# Reading a minibinder's interface with an ArsR-type domain

The starting design is a 72-residue minibinder that rests its second and third helices, and the loop between them, against a largely helical surface. That surface belongs to an HTH arsR-type domain-containing protein from Alphaproteobacteria.

Target sequence: MDGLQAFEEKAAEVAAILKAVANERRLMLLCKLLDMGEATAGSLAEAIGLSQSALSQHLTVLREQGIVAYRRESQTLWYRIADPRISALFATLQGLFCPPADKADDPESEGRLGA

Starting binder sequence: SREKERRLRESERAARRAAREVKRRRREGPVTEPELLAFALVAAAPLAEAEEATEADVERILRDFKRLIEED

Predicted structure:
Amino acid sequence: MDGLQAFEEKAAEVAAILKAVANERRLMLLCKLLDMGEATAGSLAEAIGLSQSALSQHLTVLREQGIVAYRRESQTLWYRIADPRISALFATLQGLFCPPADKADDPESEGRLGA
Amino acid sequence: SREKERRLRESERAARRAAREVKRRRREGPVTEPELLAFALVAAAPLAEAEEATEADVERILRDFKRLIEED
């Protein structure tokens, strides 16, 4: 039963993360950022069709939760996903919520034809 | 509100579906933590997307989801 206590402690953290991520615009932002690797705010805004000020607000929410971070290069900020748990989550979710950009294969399950 | 209640019902249905998928997936091997998190997001997303939903509301859905997985 020790695993149940760990799940309860993680449940509050998971709820906070899910609340921050379960926003249609923030889901699209994170999918695009995962696909691009690193991106400027301007290029993300163009990619998902938001104004720069609206995108900035979403990036602030995600940064305050530790989900994204940036590095500075000259006068340009380059954003990336900073939490590897979020990267793993979105890799799992891409087939469910974000259509893969160039993944036109059915999931080749280890199962054979026999169904 | 009416919209929050509707999304709560949607999340309750999603939690049941996700729990069935976890139980089915268990037959093929242990379910990883990222996979559980993904199923949990699927269960909670309708409610969590509502601006009126609180973290406590989402926590309730997650507890129901865990309970459904643990029961045979």

On binder helix 2, P34, L37, A38 and V42 meet target A88, L89, L93 and F97, respectively, while L36 touches target F7 and L41 lies against target L18 and A22. In the binder loop, A50 and A53 make backbone hydrogen bonds to target K19. On binder helix 3, E55, V58, E59 and L62 cover the target stretch from A12 to L18.

Every structure and binding change described here is a computational prediction, with no measurement behind it. Each mutant is built from and compared with the reference, the best design so far.

## 1. E59P and L62G

What happens when E59P and L62G enter binder helix 3 together? The mutant ranks worse. In the reference, E59 touches target A12, and L62 covers target V14, A15 and L18. The mutant cannot be placed reliably. Proline and glycine both tend to destabilize helices, so either edit could be responsible.

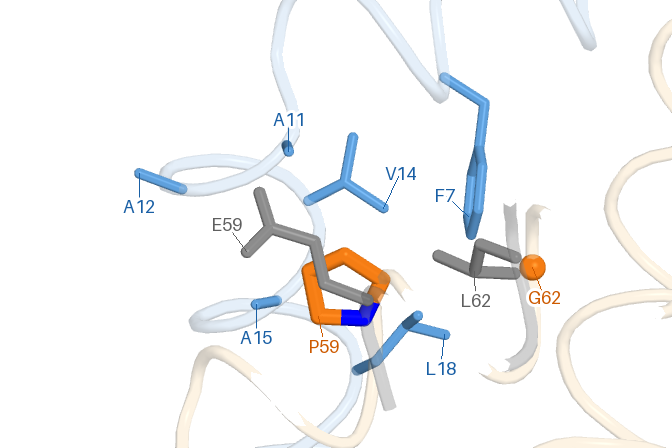
E59P and L62G near target A12, V14, A15 and L18, with old side chains gray, new ones orange and target residues blue. The close-ups each come from a single predicted structure, whose polar contacts are dashed; the text follows the consensus of the predictions, so the two can differ.

## 2. L41V and A50Q

How does the binder fare with L41V and A50Q? Predicted affinity falls, and the binding geometry becomes uncertain. Valine may be too short to reach target L18 and A22 as L41 does. Glutamine still has the backbone that A50 uses to bond with target K19, but could shift the loop.

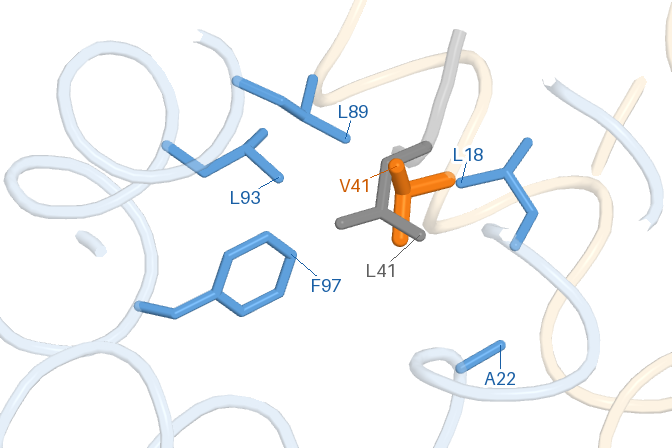
L41V beside target L18, A22, L89, L93 and F97.

## 3. L37Y

Does L37Y suit binder helix 2? It is predicted to diminish binding. L37 makes a nonpolar contact with target L89. No dependable arrangement emerges for tyrosine, whose rigid ring and polar hydroxyl may fit poorly in a space occupied by leucine.

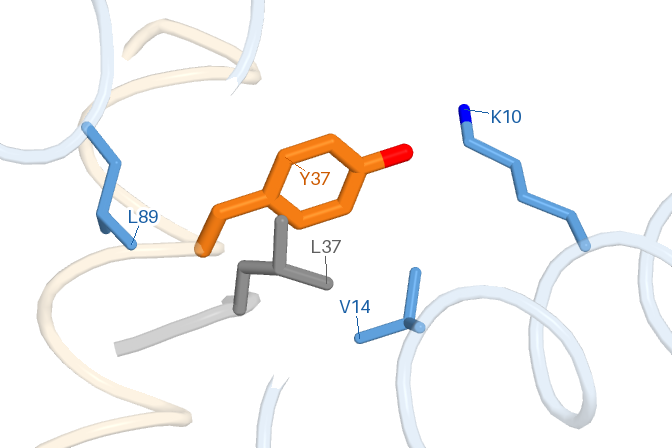
L37Y with target K10, V14 and L89.

## 4. A53Y

What does A53Y do in the binder loop? The edit is predicted to be damaging. A53 bonds to target K19 through its backbone, an interaction sensitive to distance and angle. A large ring might disturb that geometry, although the mutant's placement is too uncertain to tell.

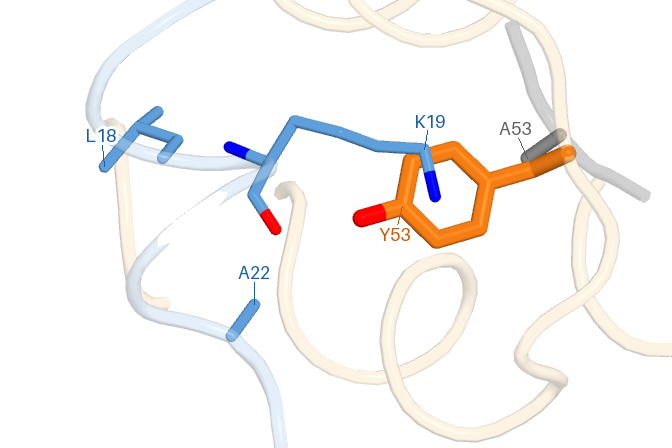
A53Y, laid onto the earlier design's pose, near target L18, K19 and A22.

## 5. E33I

Is there anything to gain from E33I, which makes a charged site on helix 2 nonpolar? This mutant ranks worse. Binder E33 has no consistent partner on the target, and the isoleucine version has no reliable placement, so contacts do not explain the result.

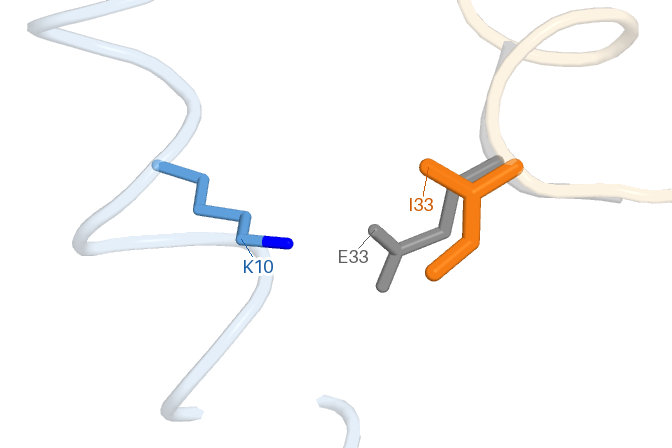
E33I, superimposed on the earlier design's pose, beside target K10.

## 6. E49N and A53L

What follows from pairing E49N with A53L? The pair is predicted to diminish binding. Binder E49 only grazes target A22 and E24, while A53 bonds to target K19. The new contacts are unclear. Leucine might crowd the loop, but its effect cannot be separated from that of asparagine.

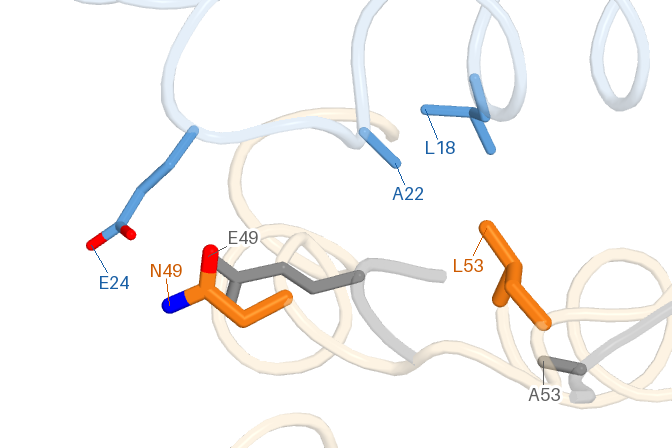
E49N and A53L near target L18, A22 and E24.

## 7. L62K

How is a positive charge received in L62K? Predicted affinity falls. Binder L62 lies on target V14, A15 and L18, none of which offers a countercharge. Burying lysine there would plausibly be costly, though the model settles on no clear complex.

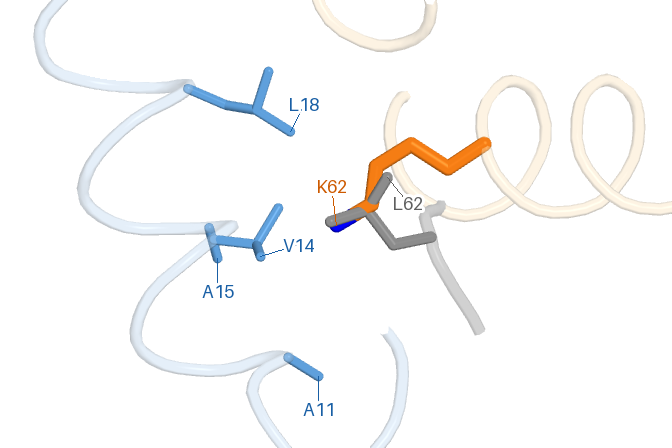
L62K facing target A11, V14, A15 and L18.

## 8. E49L and K66R

Where do E49L and K66R leave the design? It ranks worse than the reference. Both original residues make only glancing contact, E49 with target A22 and E24, and K66 with target L4 and E8. With no trustworthy structure for the mutant, those contacts leave the loss unexplained.

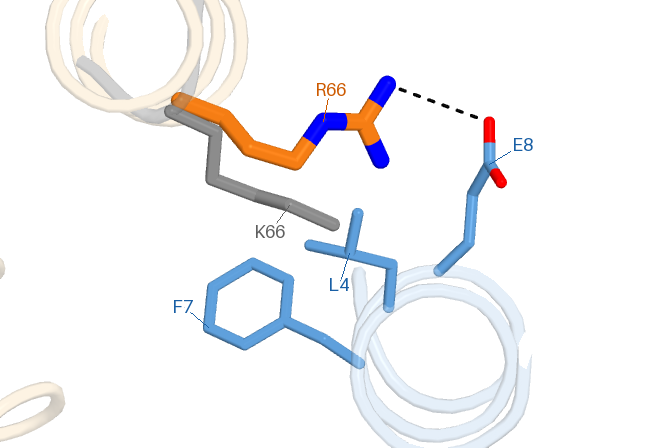
K66R near target L4, F7 and E8.

## 9. L41V and A53N

What if L41V comes with A53N? The combination is predicted to be damaging, and how it would dock is unresolved. Valine may give up packing against target L18 and A22, or asparagine may unsettle the loop at target K19. L41V is never tested alone, so its share stays open.

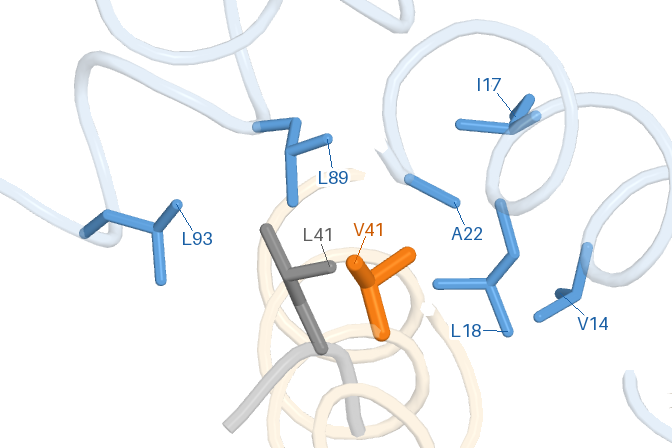
L41V among target V14, I17, L18, A22, L89 and L93.

## 10. L62V and E70R

How does helix 3 respond to L62V and E70R? Predicted affinity rises, and both edits carry forward into a new reference. V62 contacts target A11 and V14, whereas leucine covers V14, A15 and L18. E70 brushes target L4, while R70 has no stable partner here.

Elsewhere, binder F39 gains contact with target L96 and binder L41 with target L89, although binder E33 comes near the like charge of target E8. The smaller valine may let the helices settle differently, but neither edit can take sole credit.

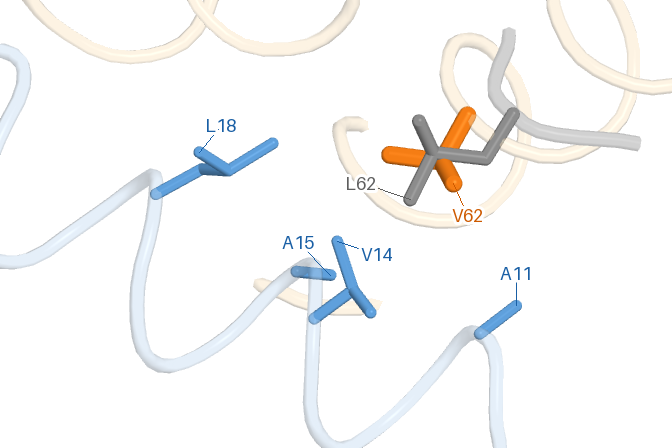
L62V against target A11, V14, A15 and L18.

## 11. F39V

What is the effect of F39V on this reference? It is predicted to diminish binding. The binder's F39 ring rests on target L96. Valine's contacts cannot be assigned, but it has less reach and is less suited to a helix, either of which could account for the drop.

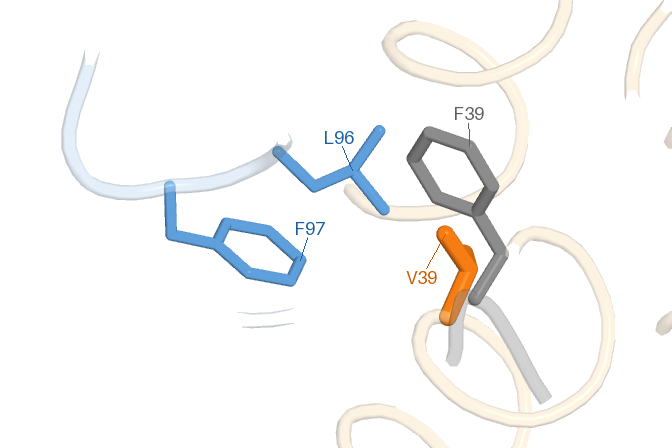
F39V beside target L96 and F97.

## 12. E33F and A53Y

Can the binder make use of the aromatic rings in E33F and A53Y? The mutant ranks far worse and has no convincing bound arrangement. Replacing E33 removes a like-charge contact with target E8, but any relief is apparently outweighed. A53Y, at the backbone link to target K19, already ranks worse alone in the starting design; E33F may add its own cost.

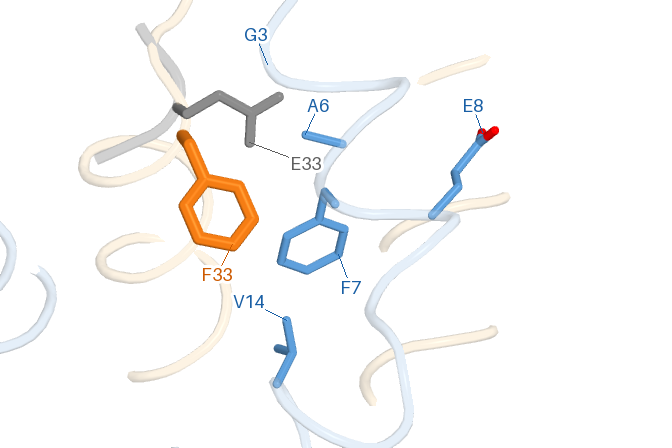
E33F near target G3, A6, F7, E8 and V14.

## 13. A45E and V62L

What comes of adding A45E while V62L restores leucine? Predicted affinity falls. Binder A45 skims target A22, and V62 sits on target A11 and V14. The mutant's fit is uncertain: glutamate may bring charge too near a nonpolar surface, or leucine may undo the seating that valine allows.

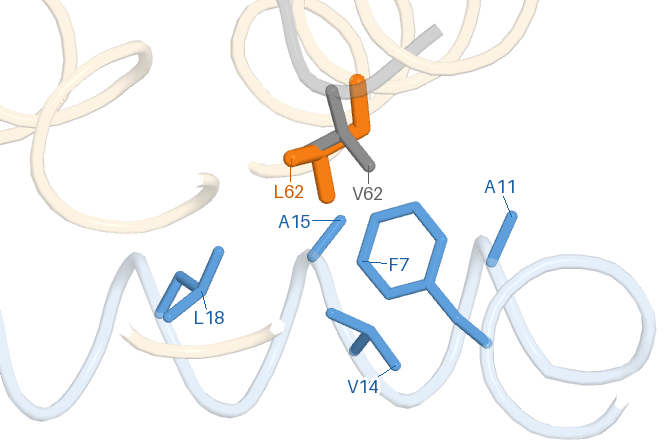
V62L with target F7, A11, V14, A15 and L18.

## 14. P34I

How does P34I play out near the start of helix 2? It ranks worse. Binder P34 leans on target A88, and isoleucine cannot be positioned with confidence. Proline is often comfortable in a helix's first turn, where its compact ring may help set the local shape.

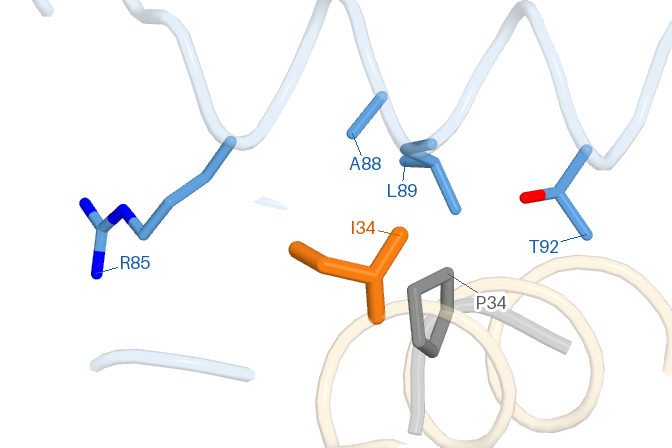
P34I near target R85, A88, L89 and T92.

## 15. A53S

Does the hydroxyl added by A53S matter? The edit is predicted to be tolerated, ranking about the same, and is not carried forward. Serine keeps the backbone bond to target K19 and adds another hydrogen bond to it. Binder K66 also gains contact with target E8, and binder E33 no longer sits close to that acid. These changes bring no clear benefit, perhaps because a new hydrogen bond largely replaces bonds to water.

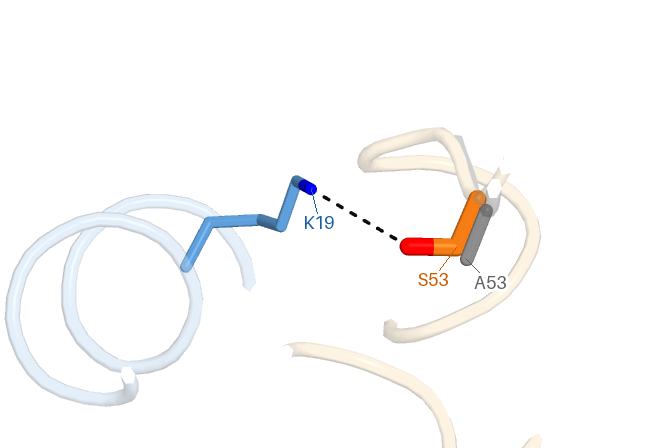
A53S beside target K19, with the old binder laid onto the new pose.

## 16. L37F

What about L37F, a ring without tyrosine's hydroxyl? Predicted affinity falls sharply. In this reference, binder L37 touches both target L18 and L89, while the mutant finds no reliable seat. Since tyrosine also ranks worse here, ring size or shape is a likelier obstacle than polarity alone.

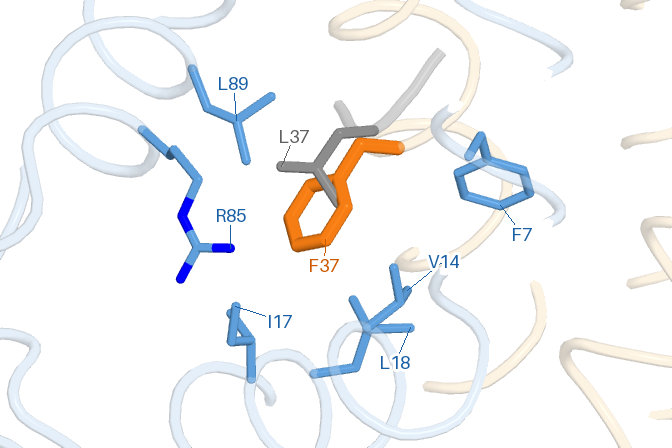
L37F among target F7, V14, I17, L18, R85 and L89.

## 17. K66I

What does K66I, trading charge for a branched hydrocarbon, do to helix 3? It is predicted to boost binding greatly, and the mutant becomes the reference. K66 hardly reaches target E8, but I66 nestles against target L4, F7 and E8, probably burying more nonpolar surface.

Binder L36 and I69 also gain contact with target L4, and binder E33 exchanges its closeness to target E8 for a salt bridge with target K10. Binder L41 loses contact with target L89. A single edit can thus alter contacts on both helices.

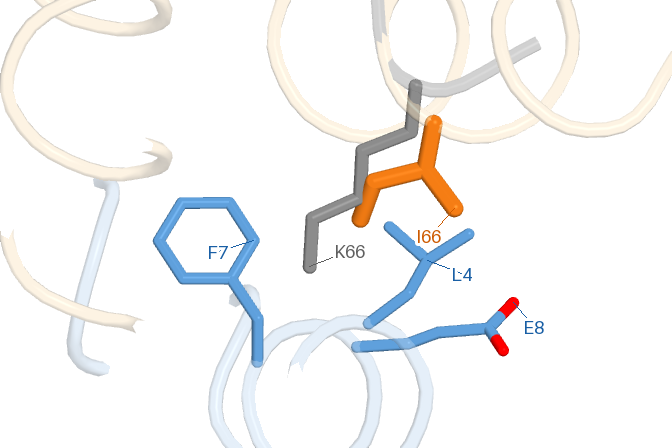
K66I against target L4, F7 and E8.

## 18. V42M and V62F

How do the larger side chains of V42M and V62F compare? The mutant ranks worse. M42 keeps valine's contact with target F97, and F62 adds target F7 to A11 and V14. However, binder L37 loses target L18, binder A40 loses target F7, and binder A50 loses its backbone bond to target K19. Although binder E33 gains contact with target F7, the extra bulk may push other parts of the interface apart.

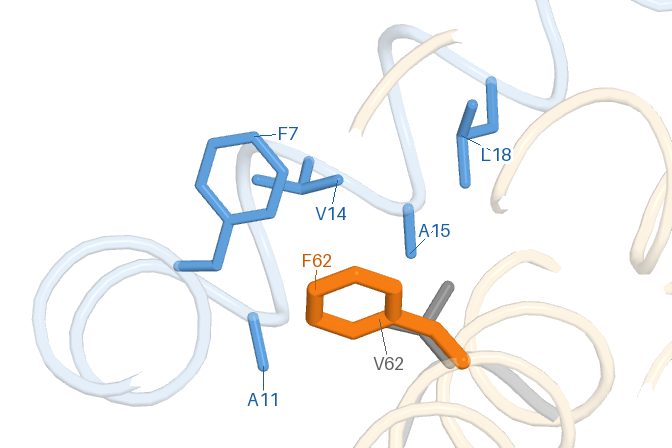
V62F near target F7, A11, V14, A15 and L18.

## The final design and what the target favors

The best design overall is mutant 17, which carries L62V, K66I and E70R.

Final binder sequence: SREKERRLRESERAARRAAREVKRRRREGPVTEPELLAFALVAAAPLAEAEEATEADVERIVRDFIRLIRED

It ranks far better than the start, and its interface is predicted with confidence. In this complex, binder R70 touches target L4 and forms a salt bridge with target E8.

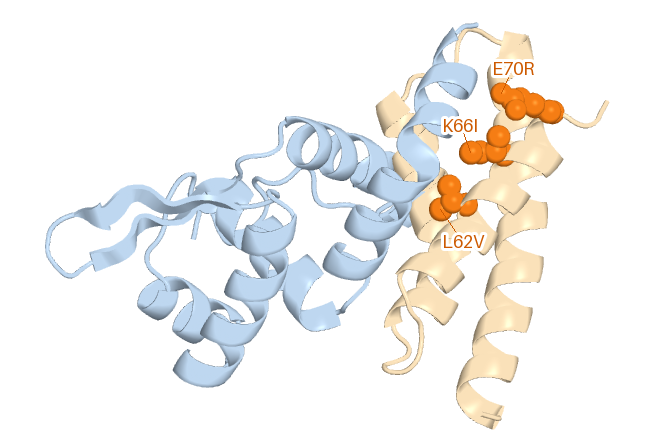
The whole final complex, with the target pale blue, the binder pale orange and side chains that differ from the start as orange spheres.

On binder helix 3, the predictions favor nonpolar side chains of moderate size. The clearest case is isoleucine at 66, facing target L4 and F7. Valine is favored at 62, over target A11 and V14, though the evidence comes from paired edits. Lysine there ranks worse, as do pairs containing glycine, leucine or phenylalanine.

On binder helix 2, they favor keeping P34 against target A88, L37 between target L18 and L89, and F39 on target L96. Less direct evidence supports L41 against target L18 and A22. Glutamate at 33 supplies a partner for target K10. Aromatic rings at binder position 37 and valine at 39 are disfavored.

In the binder loop, the predictions favor backbone hydrogen bonds to target K19, with a small residue such as alanine or serine at 53. Throughout, they argue against adding bulk where the existing side chain already fits.